The target was the UPF0339 protein ACIAD0721.

Target sequence: MSGWYEISQAKDGQYRFVLKAGNGEIILTSELYKAKASAENGIASVQKNSSDDARYERLVAKNDKPYFNLKAANHQVIGTSQFYASEQSRDKGIESVKNNGTTATVKDLTG

Starting minibinder sequence: ELLDLEMEVWRRMKRQADLGVLADEIQERMQAAQRRRDERELRRIIREADGIIARAERRERAAQ

Predicted structure:
Amino acid sequence: MSGWYEISQAKDGQYRFVLKAGNGEIILTSELYKAKASAENGIASVQKNSSDDARYERLVAKNDKPYFNLKAANHQVIGTSQFYASEQSRDKGIESVKNNGTTATVKDLTG
Amino acid sequence: ELLDLEMEVWRRMKRQADLGVLADEIQERMQAAQRRRDERELRRIIREADGIIARAERRERAAQ
């Protein structure tokens, strides 16, 4: 089963999206957006950029946990990963975003 | 509903990372709960995280 996006509203009414792999794991989460159309544009940006390794920023959090950002061509962060136990699992997470990010499937949970 | 719990876990993982107290195993616990759609485990993770965060925040205040 291929992955999909979910758009939802946070408690403050702002919008966000996540990308899920086919097994239901969240592999990328967005920032909060004031407008739903902005979240939809964010999804389109992930679809456009997710196959390009040059768009991935590999990072390490304060307690040495690897993670990554996916960036647009203008260097804006369009999605952030979870924290991983190792660089190897972080890199597998990047491959998962590459494999799933081009999906056209979007579940709209707003309402 | 499941996504709401998943995002609450995510927020707490980020806060724990900022405080330098994020445990190594929490990523796999969250992922396993997501794969099983295990809302009870997600709520358990949230409760444990809140305790860890509160302790870490008290330590920062005491050090000021």
């Amino acid at each position: 089963m291929s992955g999909w996006y979910e758009i939802s509203q946070a408690k403050d009414g702002q919008y966000r999206f996540v990308l899920k792999a086919g097994n239901g794991e969240i592999i990328l989460t967005s920032e909060l957006y004031k407008a739903k159309a902005s979240a939809e544009n964010g999804i389109a940006s992930v679809q456009k950029n997710s196959s390009d390794d040059a768009r991935y920023e590999r990072l390490v959090a304060k307690n040495d946990k690897p993670y990554f950002n996916l960036k647009a061509a203008n260097h804006q962060v369009i999605g952030t990963s979870q924290f991983y136990a190792s660089e190897q699992s972080r890199d597998k997470g990047i491959e998962s975003v590459k494999n799933n990010g081009t999906t056209a499937t979007v579940k709209d949970l707003t309402g | 509903e499941l996504l709401d719990l998943e995002m609450e876990v995510w927020r707490r993982m980020k806060r724990q990372a900022d405080l330098g107290v994020l445990a190594d195993e929490i990523q796999e616990r969250m992922q396993a709960a997501q794969r099983r759609r295990d809302e009870r485990e997600l709520r358990r993770i949230i409760r444990e995280a809140d305790g860890i965060i509160a302790r870490a925040e008290r330590r920062e205040r005491a050090a000021q």

Every structure and binding outcome described here was predicted by computer, not measured.

The first variant carried Ala17Asp in the binder's first helix, where alanine rested against target Phe83. Computed binding went down sharply, and the variant could not be placed reliably on the target. In the starting arrangement, a charge beside an aromatic ring may have been costly.

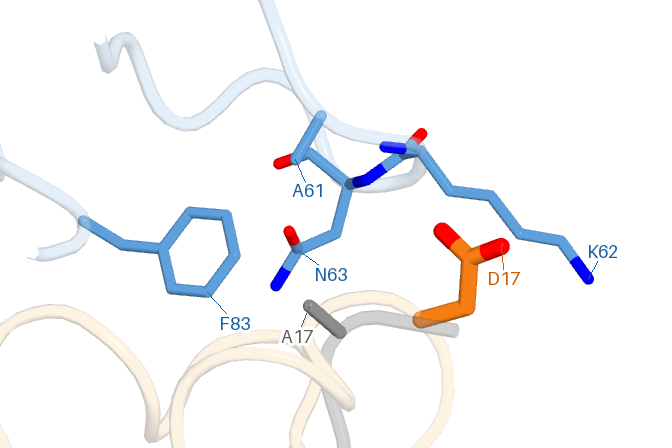
Ala17Asp laid onto the earlier pose, with the old side chain gray, the new one orange, and target Ala61, Lys62, Asn63 and Phe83 blue. In every panel, a dashed line is a polar contact in that particular model; the text goes by what most predictions agree on, which may be fewer bonds.

Leu3Tyr, Glu6Arg, Ala23Met and Gln27Leu came together. Leu3 had touched target Val18 and Leu109, Glu6 had formed a salt bridge with target Lys20, Ala23 had grazed target Lys65, and Gln27 had hydrogen-bonded to target Gln82. The set was predicted to diminish binding greatly, leaving no dependable model. Reversing a charge beside lysine was one plausible cause among several.

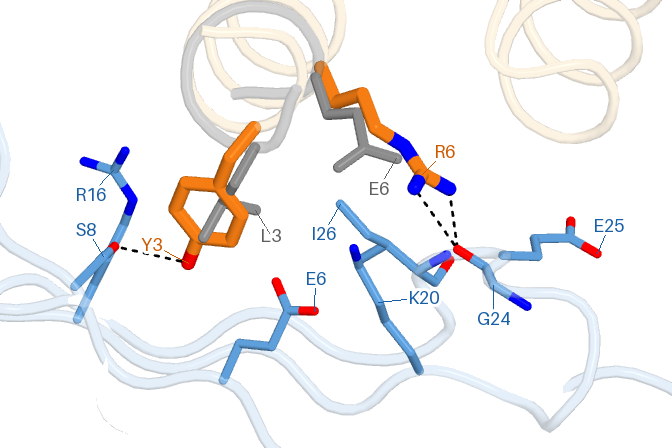
Leu3Tyr and Glu6Arg, with target Glu6, Arg16, Lys20 and Ile26.

Met7Gln altered a first-helix residue lying against target Arg16. This variant was a poorer predicted binder, and its position was uncertain. Arginine has a nonpolar stem, which methionine probably suited better than a polar amide did.

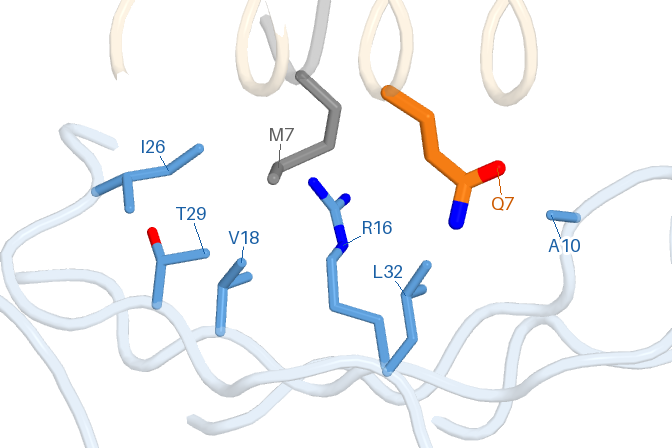
Met7Gln, with target Arg16, Val18 and Ile26.

Lys14Arg changed a first-helix residue that only brushed target Phe83. It was predicted to bind more weakly, with no trustworthy placement. The charge was conserved, and so faint a contact did not explain the loss.

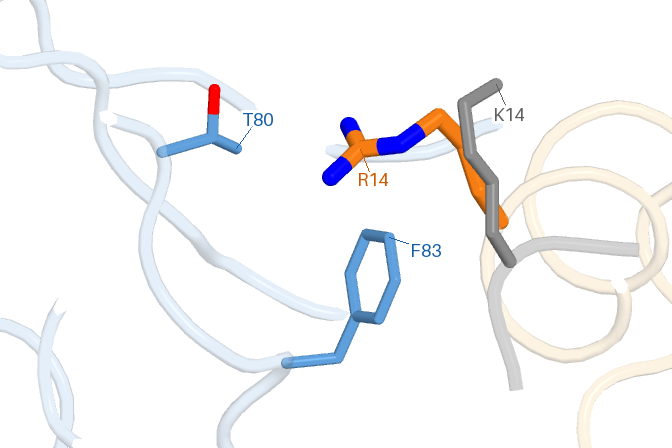
Lys14Arg, with target Thr80 and Phe83.

In the second helix, Gln34Arg replaced a glutamine resting on target Glu25. Computed binding fell steeply, and no clear binding arrangement emerged. Arginine can pair with glutamate, but its longer side chain may not have fitted against this target loop.

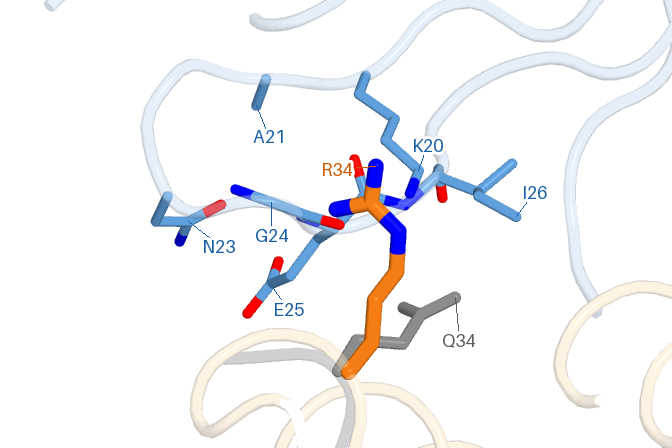
Gln34Arg laid onto the earlier pose, with target Asn23, Glu25 and Ile26.

The next variant combined Glu6Tyr, Leu22Ile, Met30Glu and Gln31Leu. Glu6 had paired with target Lys20, and Gln31 had hydrogen-bonded to target Glu25. Leu22, in the loop after the first helix, had touched target Phe83 and bonded through its backbone to target Asn63, while Met30 had no stable partner. This was a much poorer predicted binder, without a credible pose. Removing polar partners for the target's charges may have contributed, though no mutation was isolated.

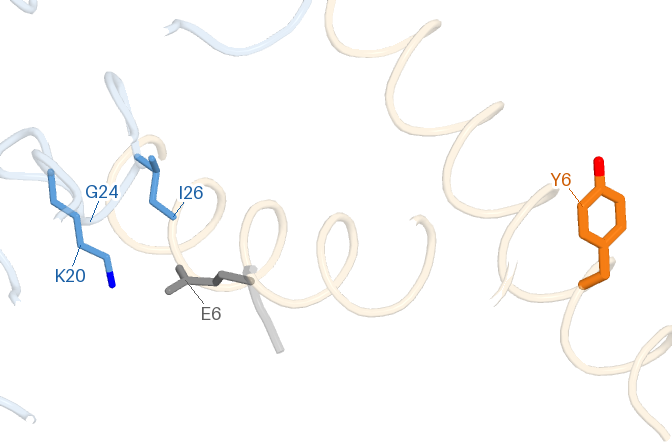
Glu6Tyr laid onto the earlier pose, with target Lys20, Gly24 and Ile26.

Met30Tyr changed that unengaged second-helix methionine on its own. It was predicted to boost binding greatly and became the incumbent, the design against which new variants were compared. Tyr30 settled against target Ile26, suggesting that the broad ring covered nonpolar surface that methionine had missed. The first helix also changed partners: binder Asp4 reached target Lys11, and binder Glu6 traded target Lys20 for Arg16.

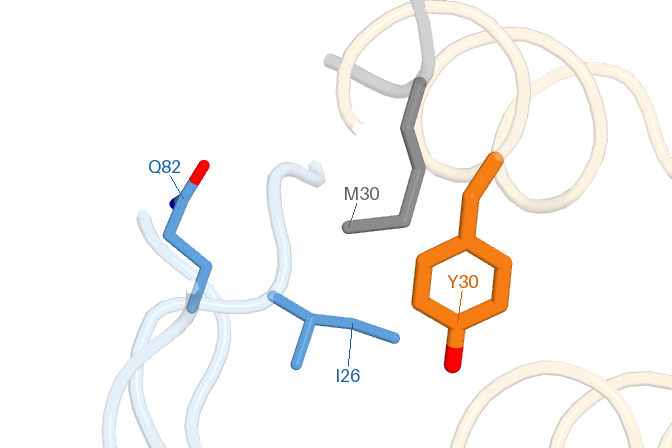
Met30Tyr, with target Ile26 and Gln82.

Met7Ile, Ala17Met, Ala23Met and Gln27Lys were then added together. Met7 had touched target Ser8, Ala10 and Arg16, Ala17 had met target Phe83, Ala23 had skimmed target Lys65, and Gln27 had hydrogen-bonded to the backbone of target Phe83. Computed binding dropped far below the incumbent's, and the complex could not be modelled with confidence. Crowding by the new methionines was possible, but the mutations' effects could not be separated.

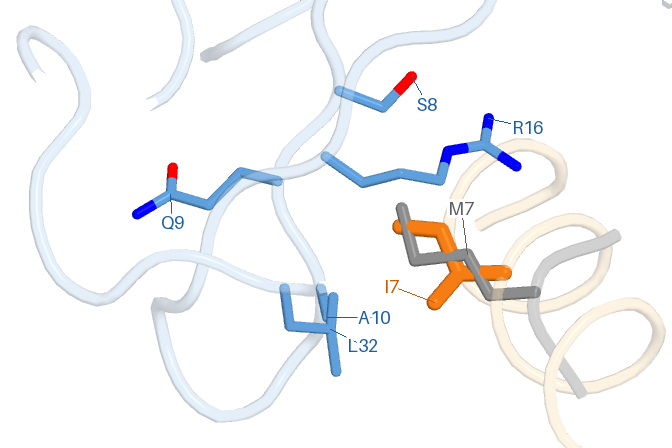
Met7Ile, with target Ser8, Ala10 and Arg16.

Gln31Arg replaced a second-helix glutamine that lay against target Glu25 and Ile26 and hydrogen-bonded to the latter's backbone. The variant was predicted to bind far more weakly and found no definite position. As this incumbent sat, arginine may have been too long to preserve that bond.

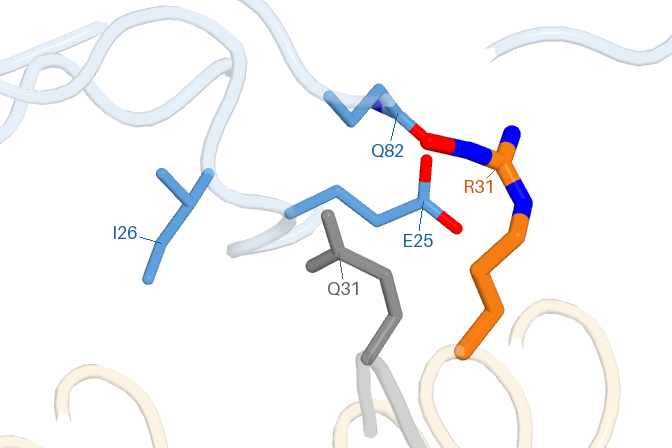
Gln31Arg, with target Glu25, Ile26 and Gln82.

Leu22Phe enlarged the loop leucine, which now touched target Lys65 and Phe83 and kept its backbone bond to target Asn63. Computed binding went down. Phenylalanine retained those contacts, but binder Trp10 and Gln27 lost theirs with target Phe83, and binder Met7 left target Ser8. The bulkier ring may have nudged the binder out of its fit.

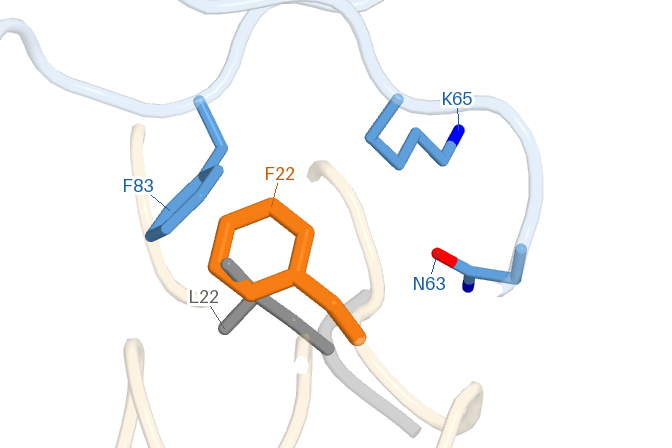
Leu22Phe, with target Asn63, Lys65 and Phe83.

Another variant brought together Glu1Arg, Lys14Gln, Ala17Asp and Gln31Arg. Glu1 had no lasting target contact, Lys14 and Ala17 both rested on target Phe83, and Gln31 still lay against target Glu25 and Ile26. The combination was a better predicted binder, and all its mutations joined Tyr30 in the new incumbent.

The binder had shifted on the target. Asp17 formed a salt bridge with target Lys62, while Arg31 touched target Glu25 and hydrogen-bonded to target Gln82. Gln14 only grazed target Phe83, and Arg1 remained unengaged. Binder Glu6 returned to target Lys20, though it also approached the like-charged target Glu6. Ala17Asp and Gln31Arg had each diminished predicted binding alone, so the shift may have given them room and suitable partners. No single mutation could be credited.

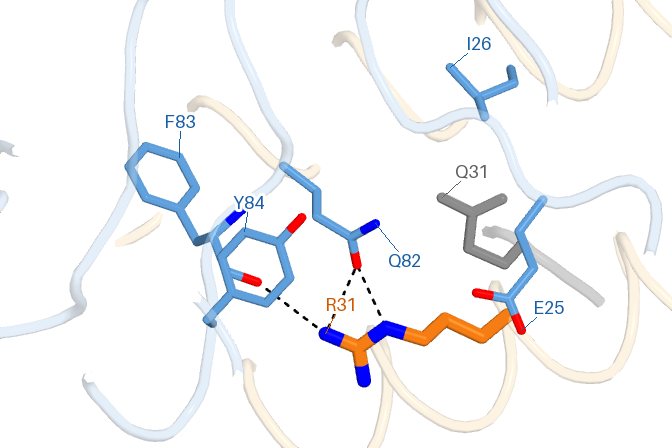
Gln31Arg, with target Glu25, Ile26, Gln82 and Tyr84.

Leu22Phe was tried again in this setting, where the leucine had no persistent target contact. It was once more predicted to diminish binding. Phe22 reached target Asn63, Lys65 and Phe83, and binder Asp17 gained bonds to the backbone of target Lys62 and Asn63, while binder Gln16 lost its hold on target Asn63 and Phe83. These mixed changes did not clearly explain the decline.

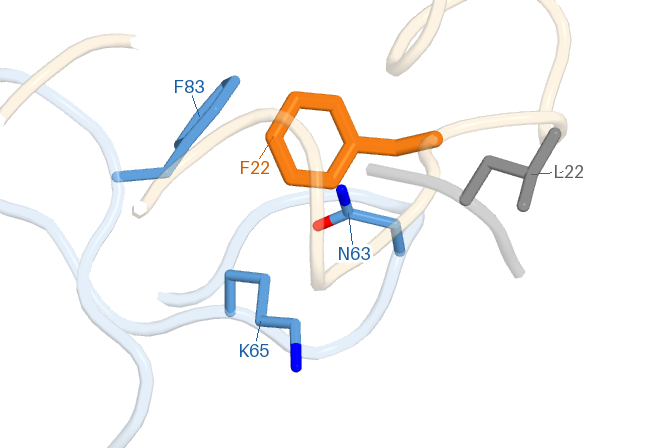
Leu22Phe, with the old binder laid onto the new pose beside target Asn63, Lys65 and Phe83.

Gln27Val replaced a second-helix glutamine hydrogen-bonded to target Gln82. This variant was predicted to bind more tightly and became the incumbent. Val27 nestled against target Lys65, Phe83, Tyr84 and Ala85, so a compact nonpolar group apparently served this patch better than the hydrogen bond had. Binder Trp10 moved from target Ile26 and Thr29 toward Phe83, binder Met7 reached target Val18, and the two Glu6 residues separated.

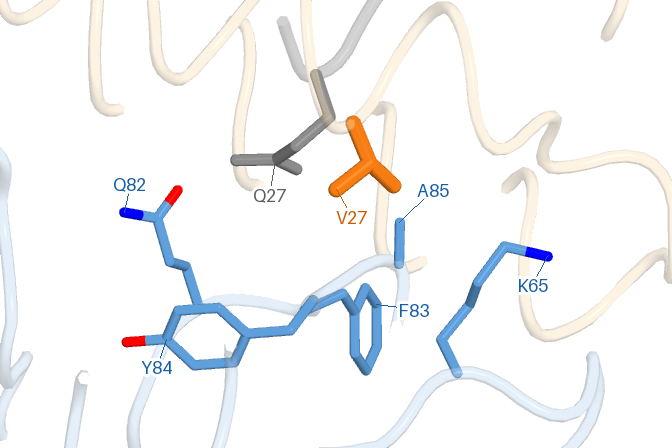
Gln27Val, with target Lys65, Gln82, Phe83, Tyr84 and Ala85.

Glu8Leu, Asp18Ser, Arg31Val and Gln34Leu followed as a group. Glu8, Asp18 and Arg31 had formed salt bridges with target Lys11, Lys62 and Glu25, respectively, and Gln34 had hydrogen-bonded to target Gln82 and the backbone of target Ile26. Computed binding plunged, and no reliable complex was obtained. Stripping away so many polar pairings was the likely cause, though their individual worth remained unknown.

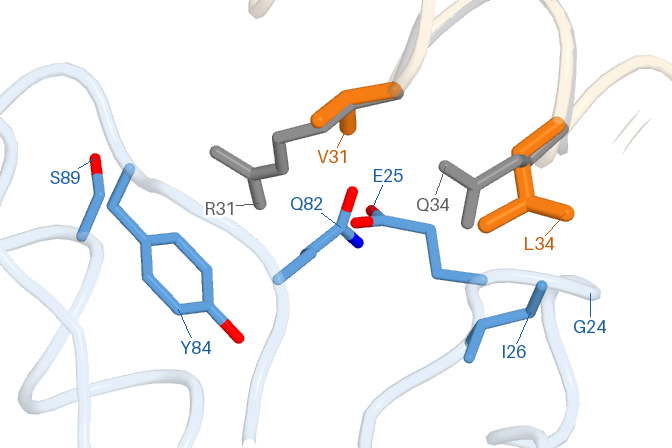
Gln34Leu and Arg31Val laid onto the earlier pose, with target Glu25, Ile26, Gln82 and Tyr84.

Gln34Val changed only the glutamine that linked target Ile26 and Gln82. It made a far poorer predicted binder, whose placement was unresolved. Valine is short and has no polar side-chain atoms, so it presumably could not span those partners.

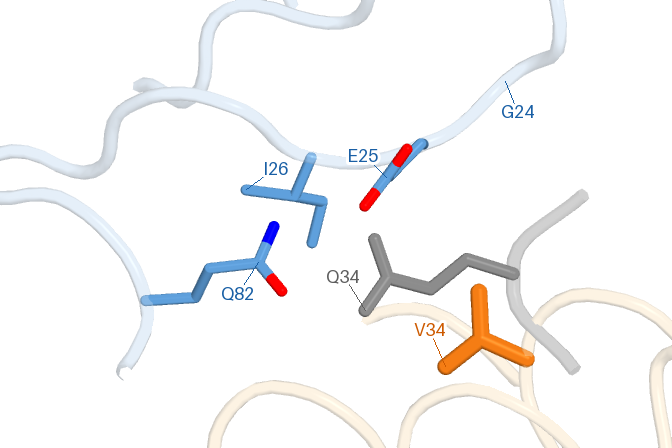
Gln34Val, with target Glu25, Ile26 and Gln82.

Leu22His altered the loop leucine, which by now touched target Asn63, Lys65 and Phe83 and made backbone hydrogen bonds to the first two. The mutation was predicted to diminish binding severely. His22 held no consistent contact, and although binder Gln16 engaged target Asn63 and Phe83, binder Met7, Trp10 and Asp17 each lost contacts. Together with the phenylalanine results, this suggested that the site preferred leucine's shape to a flat ring, especially a polar one.

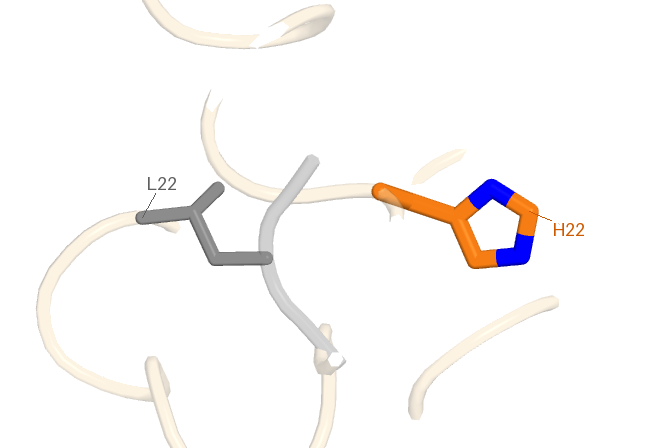
Leu22His, with the old binder laid onto the new pose and no target residue close enough to draw.

Asp17Asn, Asp18Glu, Gly20Met and Leu22Phe reworked the end of the first helix and the adjoining loop. Asp17 had bonded to the backbone of target Lys62 and Asn63, Asp18 had paired with target Lys62, Gly20 had brushed target Asn63, and Leu22 had lain against target Lys65 and Phe83. The variant was predicted to bind much more weakly, with no convincing pose. Leu22Phe had already been unfavorable alone, and the other mutations may have further disturbed this closely fitted turn.

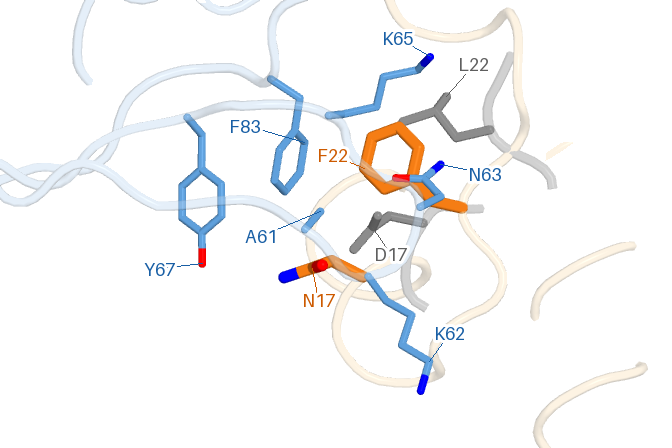
Asp17Asn and Leu22Phe, with target Lys62, Asn63, Lys65 and Phe83.

Gln34Glu put a similarly sized acid in place of the glutamine that touched target Glu25 and bonded to target Ile26 and Gln82. Computed binding went down heavily, and the binder's location became uncertain. Glutamate cannot donate a hydrogen bond as the amide can, and it probably repelled target Glu25. With the arginine and valine results, this pointed to a need for both glutamine's size and its neutral polarity.

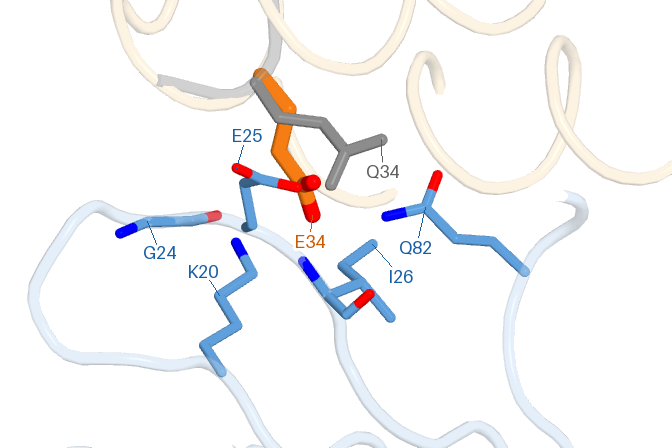
Gln34Glu laid onto the earlier pose, with target Glu25, Ile26 and Gln82.

The best design overall was the incumbent carrying Glu1Arg, Lys14Gln, Ala17Asp, Gln27Val, Met30Tyr and Gln31Arg. It was a far better predicted binder than the starting design, and its interface was modelled with confidence.

Final sequence: RLLDLEMEVWRRMQRQDDLGVLADEIVERYRAAQRRRDERELRRIIREADGIIARAERRERAAQ

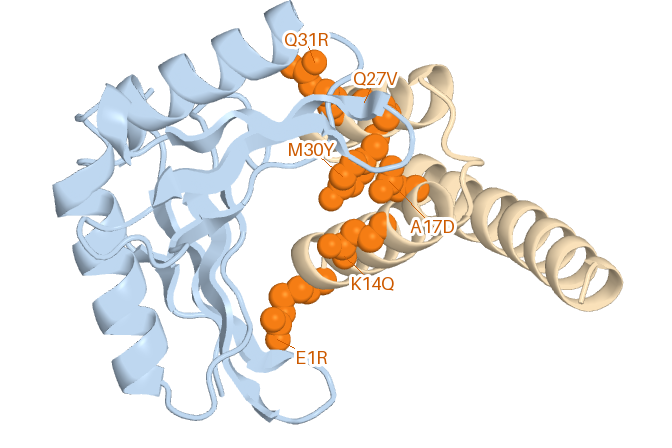
The whole final complex, with the target pale blue, the binder pale orange, and side chains that differ from the start as orange spheres.

The predictions favored nonpolar cover around target Phe83, supplied by binder Trp10, a leucine at 22 and a compact valine at 27. Binder Leu3 and Met7 covered target Val18. Tyrosine was strongly favored over methionine at binder position 30, although its contact with target Ile26 was no longer evident in the final model.

Around these nonpolar contacts, the predictions favored matched polar groups. Binder Gln34 linked target Ile26 and Gln82, and binder Arg31 and Arg35 paired with target Glu25. Binder Glu6, Glu8, Asp18 and Asp24 met target Lys20, Lys11, Lys62 and Lys65, respectively, though none of these acids was tested alone. Binder Asp17 gripped the backbone of target Lys62 and Asn63, but it and Arg31 were favored only as part of a combination that shifted the pose.

In the binder, the predictions argued against rings at 22, glutamine at 7, arginine at 14, any of the tested replacements for Gln34, and removing several polar pairings at once.